# Design review: a nanobody against a DUF3942 domain-containing protein

The target is a DUF3942 domain-containing protein, possibly a single domain of it, with this sequence: MKKVDFRFEFTTKLKEYLDDEKDEKIIKDGHRDVIFHYLYALETEIGVVKNPNFTFFASGRRSHIVLENVEFKTEVNVKSNIIEITKIVDNVAIPLDTIVAKDRELFALGRNEKFSVQILEQYLFDTFGEKLGLK

The starting binder is a 121-residue nanobody (VHH): QVQLVESGGGLVQPGGSLRLSCAASGFTFDDYIMTWVRQAPGKGPEWIATIFWKGDAKYADSTKGRFTISRDNAKNTLYLQMTSLKPEDTALYYCARAPYYSRGKFGEDYRGPGTQVTVSS

A model of the two together, with the target as the first chain:
């Protein structure tokens, strides 16, 4: 049988379990490759909007969409390795969800399920649905 | 310190080709969208092409099919391959780091000094 060095095996396995670098990459890539990509595609379908009450901003680590008094915001928090999803109404922030890295995937804590584009669409519906008459 | 340094410009005949390079340092190159922009004498800046983190690209209509943007993330280098060059392509060409997309445009926060391309008989 293999001789097991407990200190080496324990520290090795604990470091693998805690893998902050892997979680950081999952979170950063998730916002960049899923959230940014979706929002960029959405804005290109809308086209150029000159109305000053509409603002669109997207980057690899954060985004925000403003329509009058309502804002949808996403942001990578690198200290916590999460993506924060926030709705803002009349300058009052309302947390919608926190996305974490779980089992090498993006996971939406507030919905207790794997993150997906459909969940992102639900966040947008939760944010803008009433203003746009979709609720 | 963010630095972008272009090279590869010069004098070329109509129909010719050039390859521009942009050496990047002082930031994690892989994490950024990169852009080529040109400015002809007496004109405003003109967006040419943008390349996303993993290499997919978008092109302006004026240069689509003639110019190819690429990146080598291992070498922290951005490229612009130009072919079928025309006198109207004469301009100062510079690369820019584009951390965001807003209002139908890729925003730039840093750009290099540029490299001159002159297309003339």
């Amino acid at each position: 049988m293999k001789k097991v060095d407990f200190r080496f095996e324990f520290t090795t396995k604990l470091k693998e379990y805690l893998d902050d670098e892997k979680d950081e990459k999952i979170i950063k890539d998730g916002h960049r490759d899923v959230i940014f990509h979706y929002l960029y595609a959405l804005e290109t379908e809308i086209g150029v909007v000159k109305n000053p009450n509409f603002t669109f901003f997207a980057s690899g680590r954060r985004s925000h969409i403003v329509l009058e008094n309502v804002e949808f915001k996403t942001e990578v928090n690198v200290k916590s390795n999460i993506i924060e999803i926030t709705k803002i109404v009349d300058n009052v922030a309302i947390p919608l969800d926190t996305i974490v890295a779980k089992d090498r995937e993006l996971f939406a804590l507030g919905r207790n399920e794997k993150f997906s584009v459909q969940i992102l669409e639900q966040y947008l519906f939760d944010t803008f649905g009433e203003k746009l008459g979709l609720k | 310190q963010v630095q972008l340094v272009e090279s590869g410009g010069g004098l070329v005949q109509p129909g010719g080709s050039l390859r521009l390079s942009c050496a990047a340092s002082g930031f994690t190159f892989d994490d950024y969208i990169m852009t080529w922009v040109r400015q002809a004498p007496g004109k405003g800046p003109e967006w040419i092409a943008t390349i996303f983190w993993k290499g997919d690209a978008k092109y302006a209509d004026s240069t689509k099919g003639r110019f190819t943007i690429s990146r080598d993330n291992a070498k922290n280098t951005l490229y612009l391959q130009m072919t079928s060059l025309k006198p109207e392509d004469t301009a100062l060409y510079y690369c820019a780091r584009a951390p965001y997309y807003s209002r139908g445009k890729f925003g730039e926060d840093y750009r290099g000094p540029g490299t001159q391309v002159t297309v003339s008989s």

The site on the target combines a helical face (R32, D33, F36, H37, Y40, E43, T44), a strand (F54 to A58) and the loop after it (S59 to R61). Both chains are numbered sequentially, without an antibody scheme, and all mutations are in the binder. Every structure and change in binding described here is a computational prediction, not an observation.

## 1. F52I and K54E

In CDR2, F52 rests against target F36 and Y40, while K54 forms a salt bridge with target D33. This mutant is predicted to be a worse binder than the starting design. It cannot be placed reliably, so its contacts are unknown. Glutamate may repel D33, although the branched isoleucine could also fit poorly.

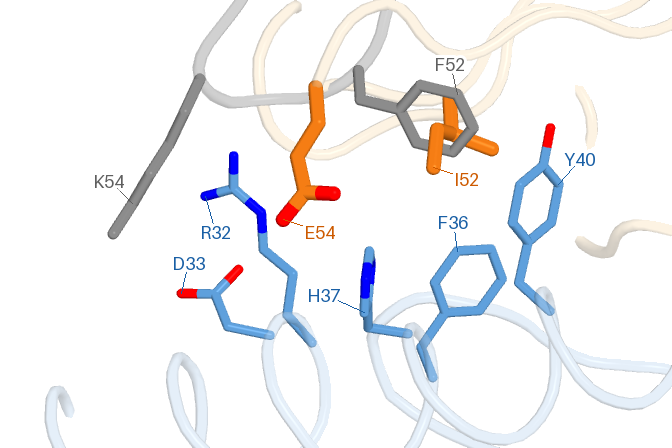
F52I and K54E near target D33, F36 and Y40, with old side chains gray, new ones orange and target residues blue. Here and below, any dashes link polar atoms that lie close in one sampled model; only those that persist from model to model count as bonds in the text.

## 2. I33H and F52M

I33 in CDR1 lies against target F36, which binder F52 also contacts. As a variant of the starting design, this is a far weaker binder in the prediction. No dependable pose emerges. A polar histidine may be costly beside the F36 ring, but the two mutations are not separated here.

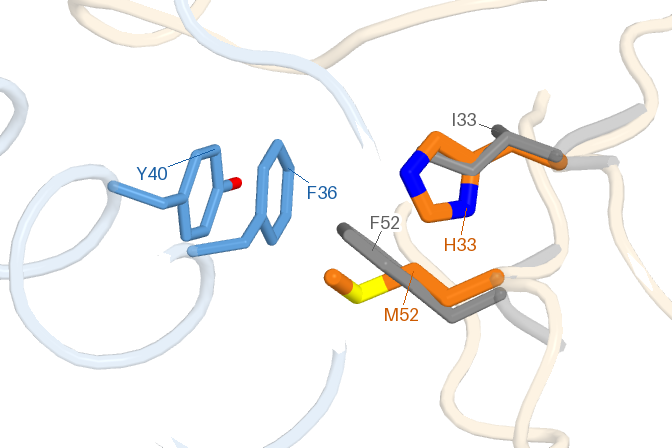
I33H and F52M laid onto the earlier pose, with target F36 and Y40.

## 3. W53Q and K54H

W53 in CDR2 fits among target R32, F36 and G60, and K54 pairs with target D33. Modelled recognition of the target is far poorer than in the starting design, which stays in place. The binding mode is unresolved. Giving up both an aromatic surface and a full positive charge plausibly undermines this loop's hold.

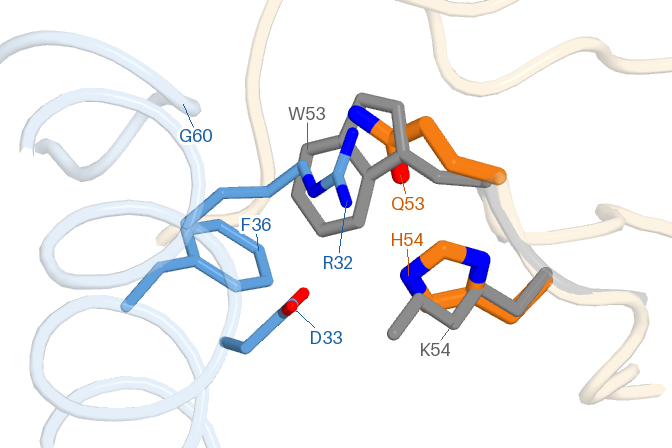
W53Q and K54H laid onto the earlier pose, with target R32, D33, F36 and G60.

## 4. F52L and R103N

F52 covers target F36 and Y40, whereas R103 in CDR3 only grazes target E43, T55 and F56. The pair improves predicted affinity, and both mutations are carried forward.

L52 keeps the same aromatic partners. N103 hydrogen-bonds to the backbone of target F56, including through its own backbone. This may fasten CDR3 to the strand, though leucine could share the credit.

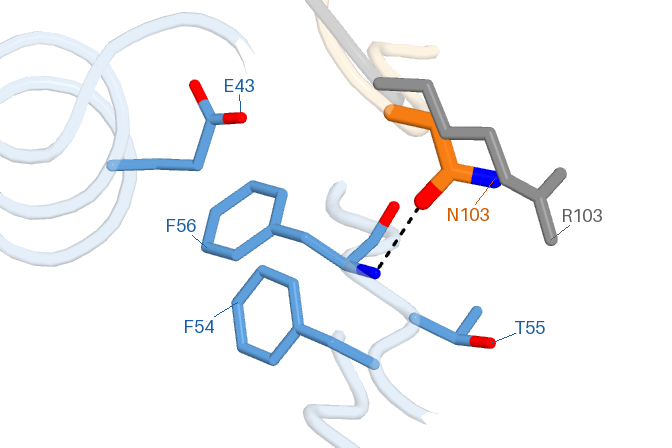
R103N beside target E43, F54, T55 and F56.

## 5. W53M and D56N

In CDR2, W53 contacts target R32, F36 and G60, and D56 hydrogen-bonds to target H37. Introducing these mutations keeps computed affinity near that of the best design so far, and neither is retained.

M53 trades G60 for H37, which N56 only brushes. Binder L52 and K54 also gain contact with H37, while Y101 leaves target F36. These gains and losses may cancel.

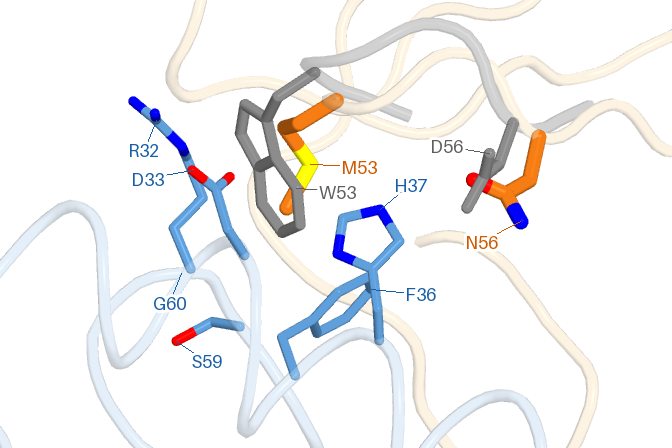
W53M and D56N with target R32, F36, H37 and G60.

## 6. Y101R and S102Y

In CDR3, Y101 sits among target F36, Y40, E43 and F56, hydrogen-bonding to E43 and pairing backbones with A58. S102 touches target F57 and bonds to the F56 backbone. The mutant is predicted to be about as good a binder as the best design so far, and is not adopted.

R101 keeps the F36, Y40 and A58 contacts and forms a salt bridge with E43, which also bonds to the backbone of binder G104. Y102 stays against F57 without the hydrogen bond. The new E43 interactions may offset those lost at F56.

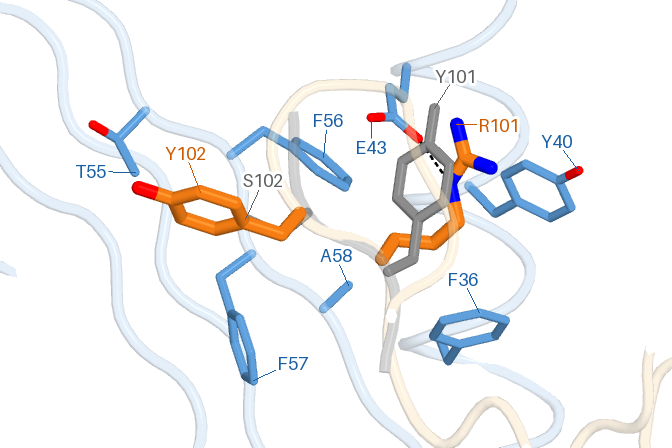
Y101R and S102Y with target F36, Y40, E43 and T55 to A58.

## 7. K58L and Y101V

K58 in CDR2 now only skims target Y40, while Y101 supplies aromatic packing and the hydrogen bond to target E43. The result is a weaker predicted binder than the best design so far.

L58 settles against Y40, and V101 keeps the backbone bond to target A58 but loses E43, which bonds to binder G104 instead. Binder L52 leaves Y40, and S102 leaves target F57. Valine probably lacks the reach and polar tip that tyrosine and arginine share, though L58 may contribute.

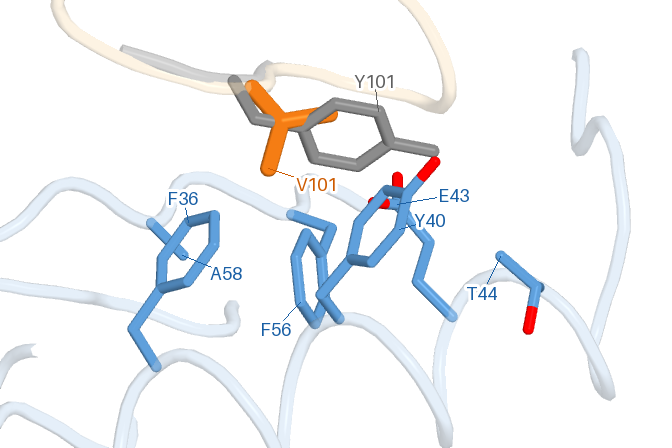
Y101V among target F36, Y40, E43, F56 and A58.

## 8. L52M

L52 lies against target F36 and Y40. With methionine, computed recognition roughly equals that of the best design so far, so leucine stays. M52 contacts the same rings, suggesting that either flexible hydrophobic chain serves. This points toward I33H as the liability in mutant 2, although the background differs.

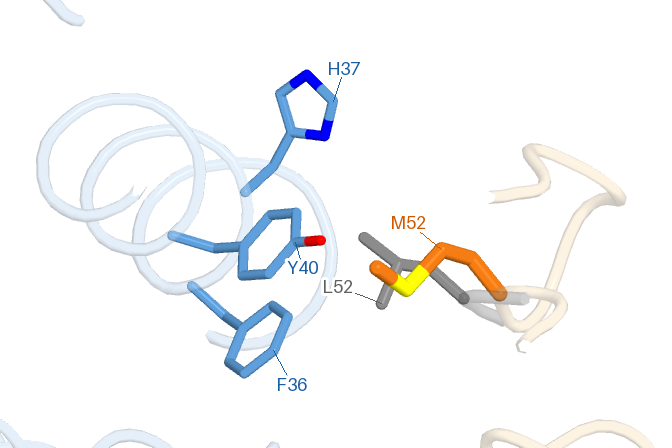
L52M beside target F36, H37 and Y40.

## 9. D31E and Y100M

D31 in CDR1 forms a salt bridge with target R32, and Y100 in CDR3 leans on target F57 and S59. The pair weakens predicted affinity relative to the best design so far.

E31 finds no lasting partner, M100 keeps only F57, and binder S102 loses that ring. The salt bridge may depend on side-chain length as well as charge, and tyrosine may help seat CDR3.

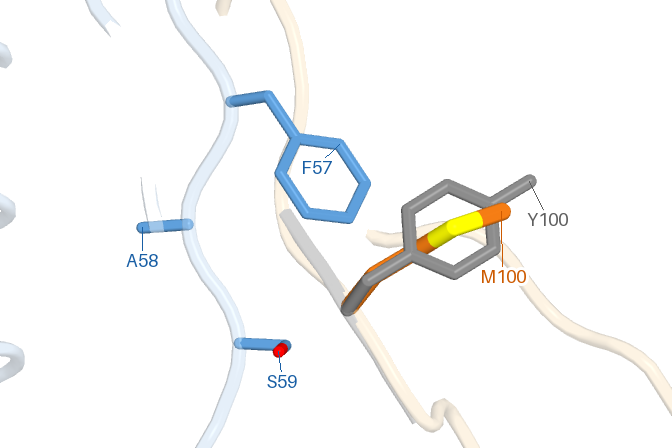
Y100M beside target F57, A58 and S59.

## 10. W53F

W53 occupies the space between target R32, F36 and G60. Introducing phenylalanine raises predicted affinity, and W53F joins the best design so far. F53 has the same partners, so the contacts do not explain the gain. The smaller ring may simply fit more comfortably.

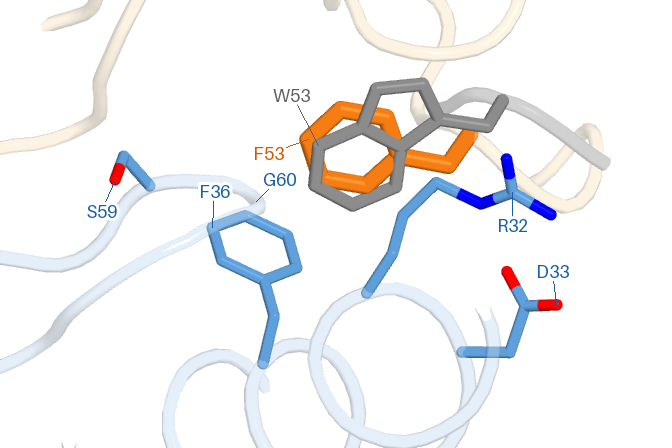
W53F among target R32, F36 and G60.

## 11. P99F and N103R

In CDR3, P99 makes marginal contact with target S59, and N103 bonds to the target F56 backbone. The mutant is modelled as a worse binder than the best design so far.

The pose shifts: F99 meets target F57, while R103 abandons F56 for target E43 and V49. Binder Y100 moves from F57 to target Y40, which Y101 loses. Added polar contacts, including binder T28 to target K28, apparently do not compensate. Either the lost strand pairing or the loss of proline's rigidity could be responsible.

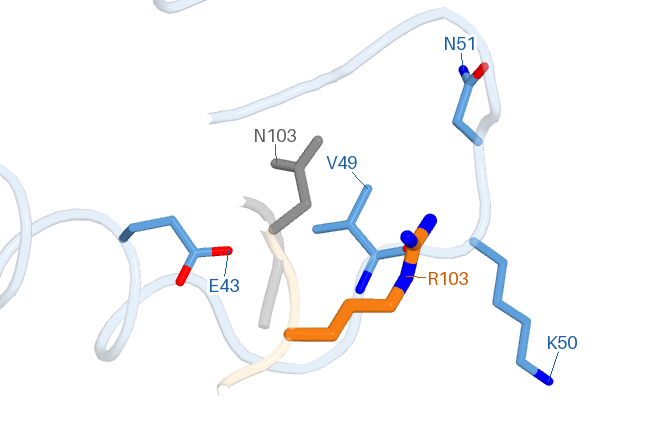
N103R with the old binder laid onto the new pose, near target E43, V49, K50 and N51.

## 12. D31K and N103L

D31 now forms salt bridges with target R32 and R61, and N103 holds the target F56 backbone. This is expected to be a far weaker binder than the best design so far. Its placement is uncertain. Lysine would face positively charged arginines, and leucine cannot form side-chain hydrogen bonds, so both are plausible causes.

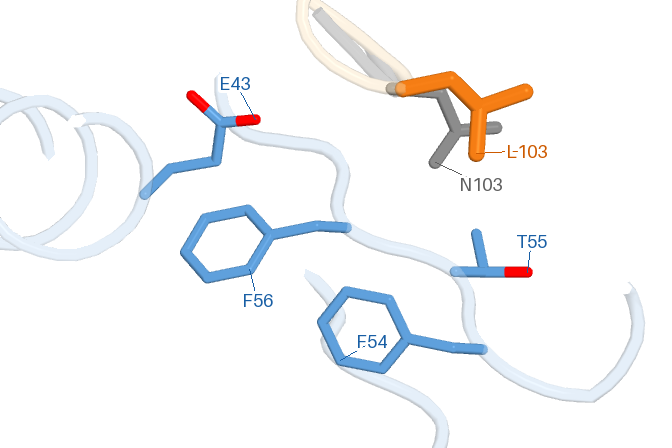
N103L near target E43, F54, T55 and F56.

## 13. L52F and Y100K

L52 contacts target F36 and Y40, and Y100 rests on target F57. Predicted recognition is far poorer than in the best design so far, with no trustworthy pose. Because the starting design accommodates F52, suspicion falls more on replacing the ring at 100 with a charge, though that mutation is not isolated.

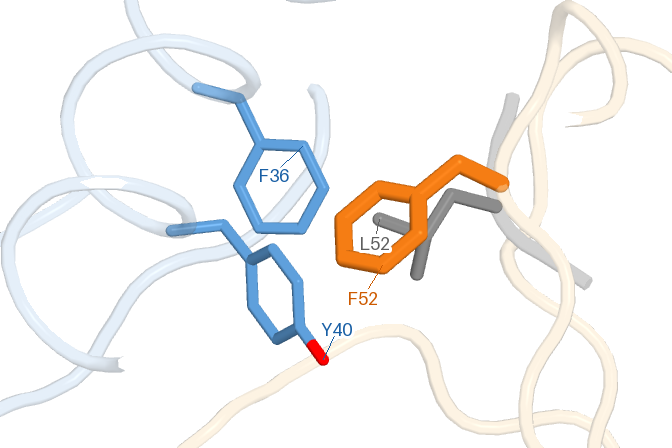
L52F beside target F36 and Y40.

## 14. N103L and F106M

N103 bonds to the target strand at F56, while F106, also in CDR3, lies against target Y40. The pair greatly weakens computed affinity and is dropped. New contacts cannot be assigned. Both mutants containing N103L fare badly, which suggests that the asparagine matters, but losing the F106 ring may also hurt.

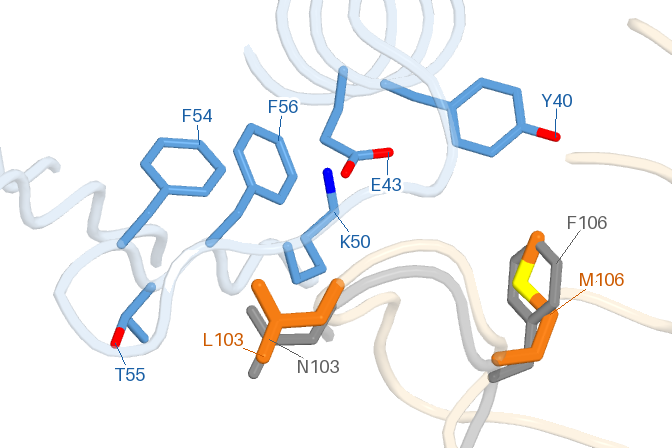
N103L and F106M with target Y40, E43, T55 and F56.

## 15. I33L and S102Y

I33 touches target F36, and S102 contacts target F57 and the F56 backbone. Introducing both mutations raises predicted affinity above the best design so far, and both are kept.

L33 stays on F36, Y102 gives up the hydrogen bond but spans target T55 and F57, and binder K54 regains its salt bridge with target D33. Broader coverage of the strand may help, but S102Y also appears in the neutral mutant 6, so it cannot be credited alone.

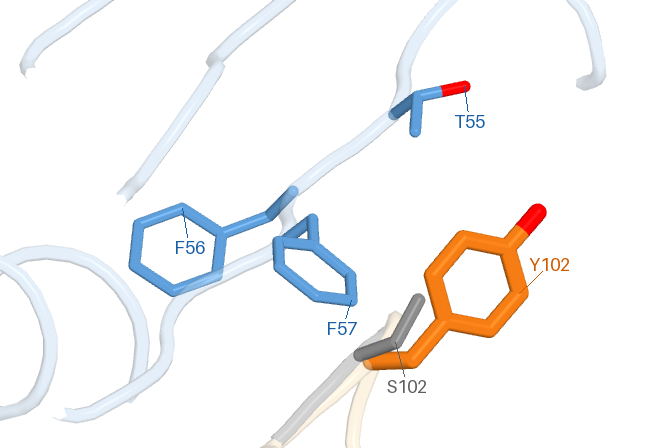
S102Y beside target T55, F56 and F57.

## 16. F53I

F53 nestles among target R32, F36 and G60. The isoleucine mutant is predicted to be a far worse binder than the best design so far, and has no reliable pose. Since tryptophan and methionine are also accommodated here, the likely problem is isoleucine's short, branched shape more than its lack of a ring.

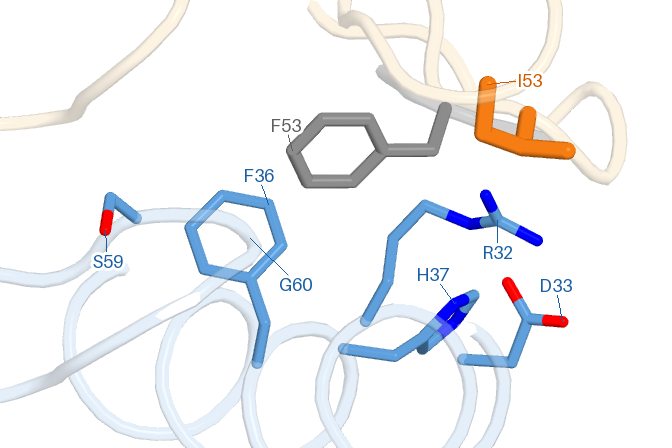
F53I near target R32, F36, H37 and G60.

## The final design and what the target wants

The best design overall is mutant 15, carrying I33L, F52L, W53F, S102Y and R103N. It is predicted to bind far better than the start, with moderate confidence in the modelled interface.

Final sequence: QVQLVESGGGLVQPGGSLRLSCAASGFTFDDYLMTWVRQAPGKGPEWIATILFKGDAKYADSTKGRFTISRDNAKNTLYLQMTSLKPEDTALYYCARAPYYYNGKFGEDYRGPGTQVTVSS

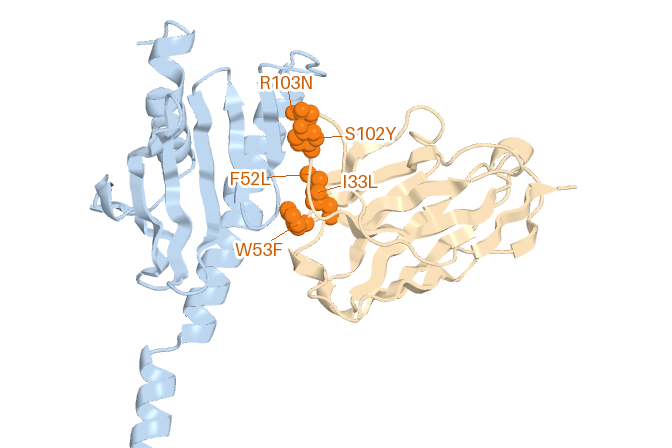
The final complex, with the target pale blue, the binder pale orange and side chains that differ from the start as orange spheres.

Over the target's F36 and Y40, the predictions favor a hydrophobic binder surface: leucine at 33, leucine or methionine at 52, and phenylalanine at 53 and 106. The evidence is clearest at 52 and 53, where single mutations are compared.

Along the target strand, they favor tyrosines at binder 100 and 102 against F57, with backbone pairing from 101 to target A58 and from asparagine 103 to target F56. Position 101 appears to need a long side chain with a polar tip, such as tyrosine or arginine, that reaches target E43. Among the charges, they favor keeping binder D31 opposite target R32 and R61, and K54 opposite target D33, despite its proximity to R32.

The predictions argue against isoleucine at 53. Less certainly, because the mutations come in pairs, they also disfavor charge reversal at 31 or 54, histidine at 33, lysine at 100, valine at 101 and replacement of N103.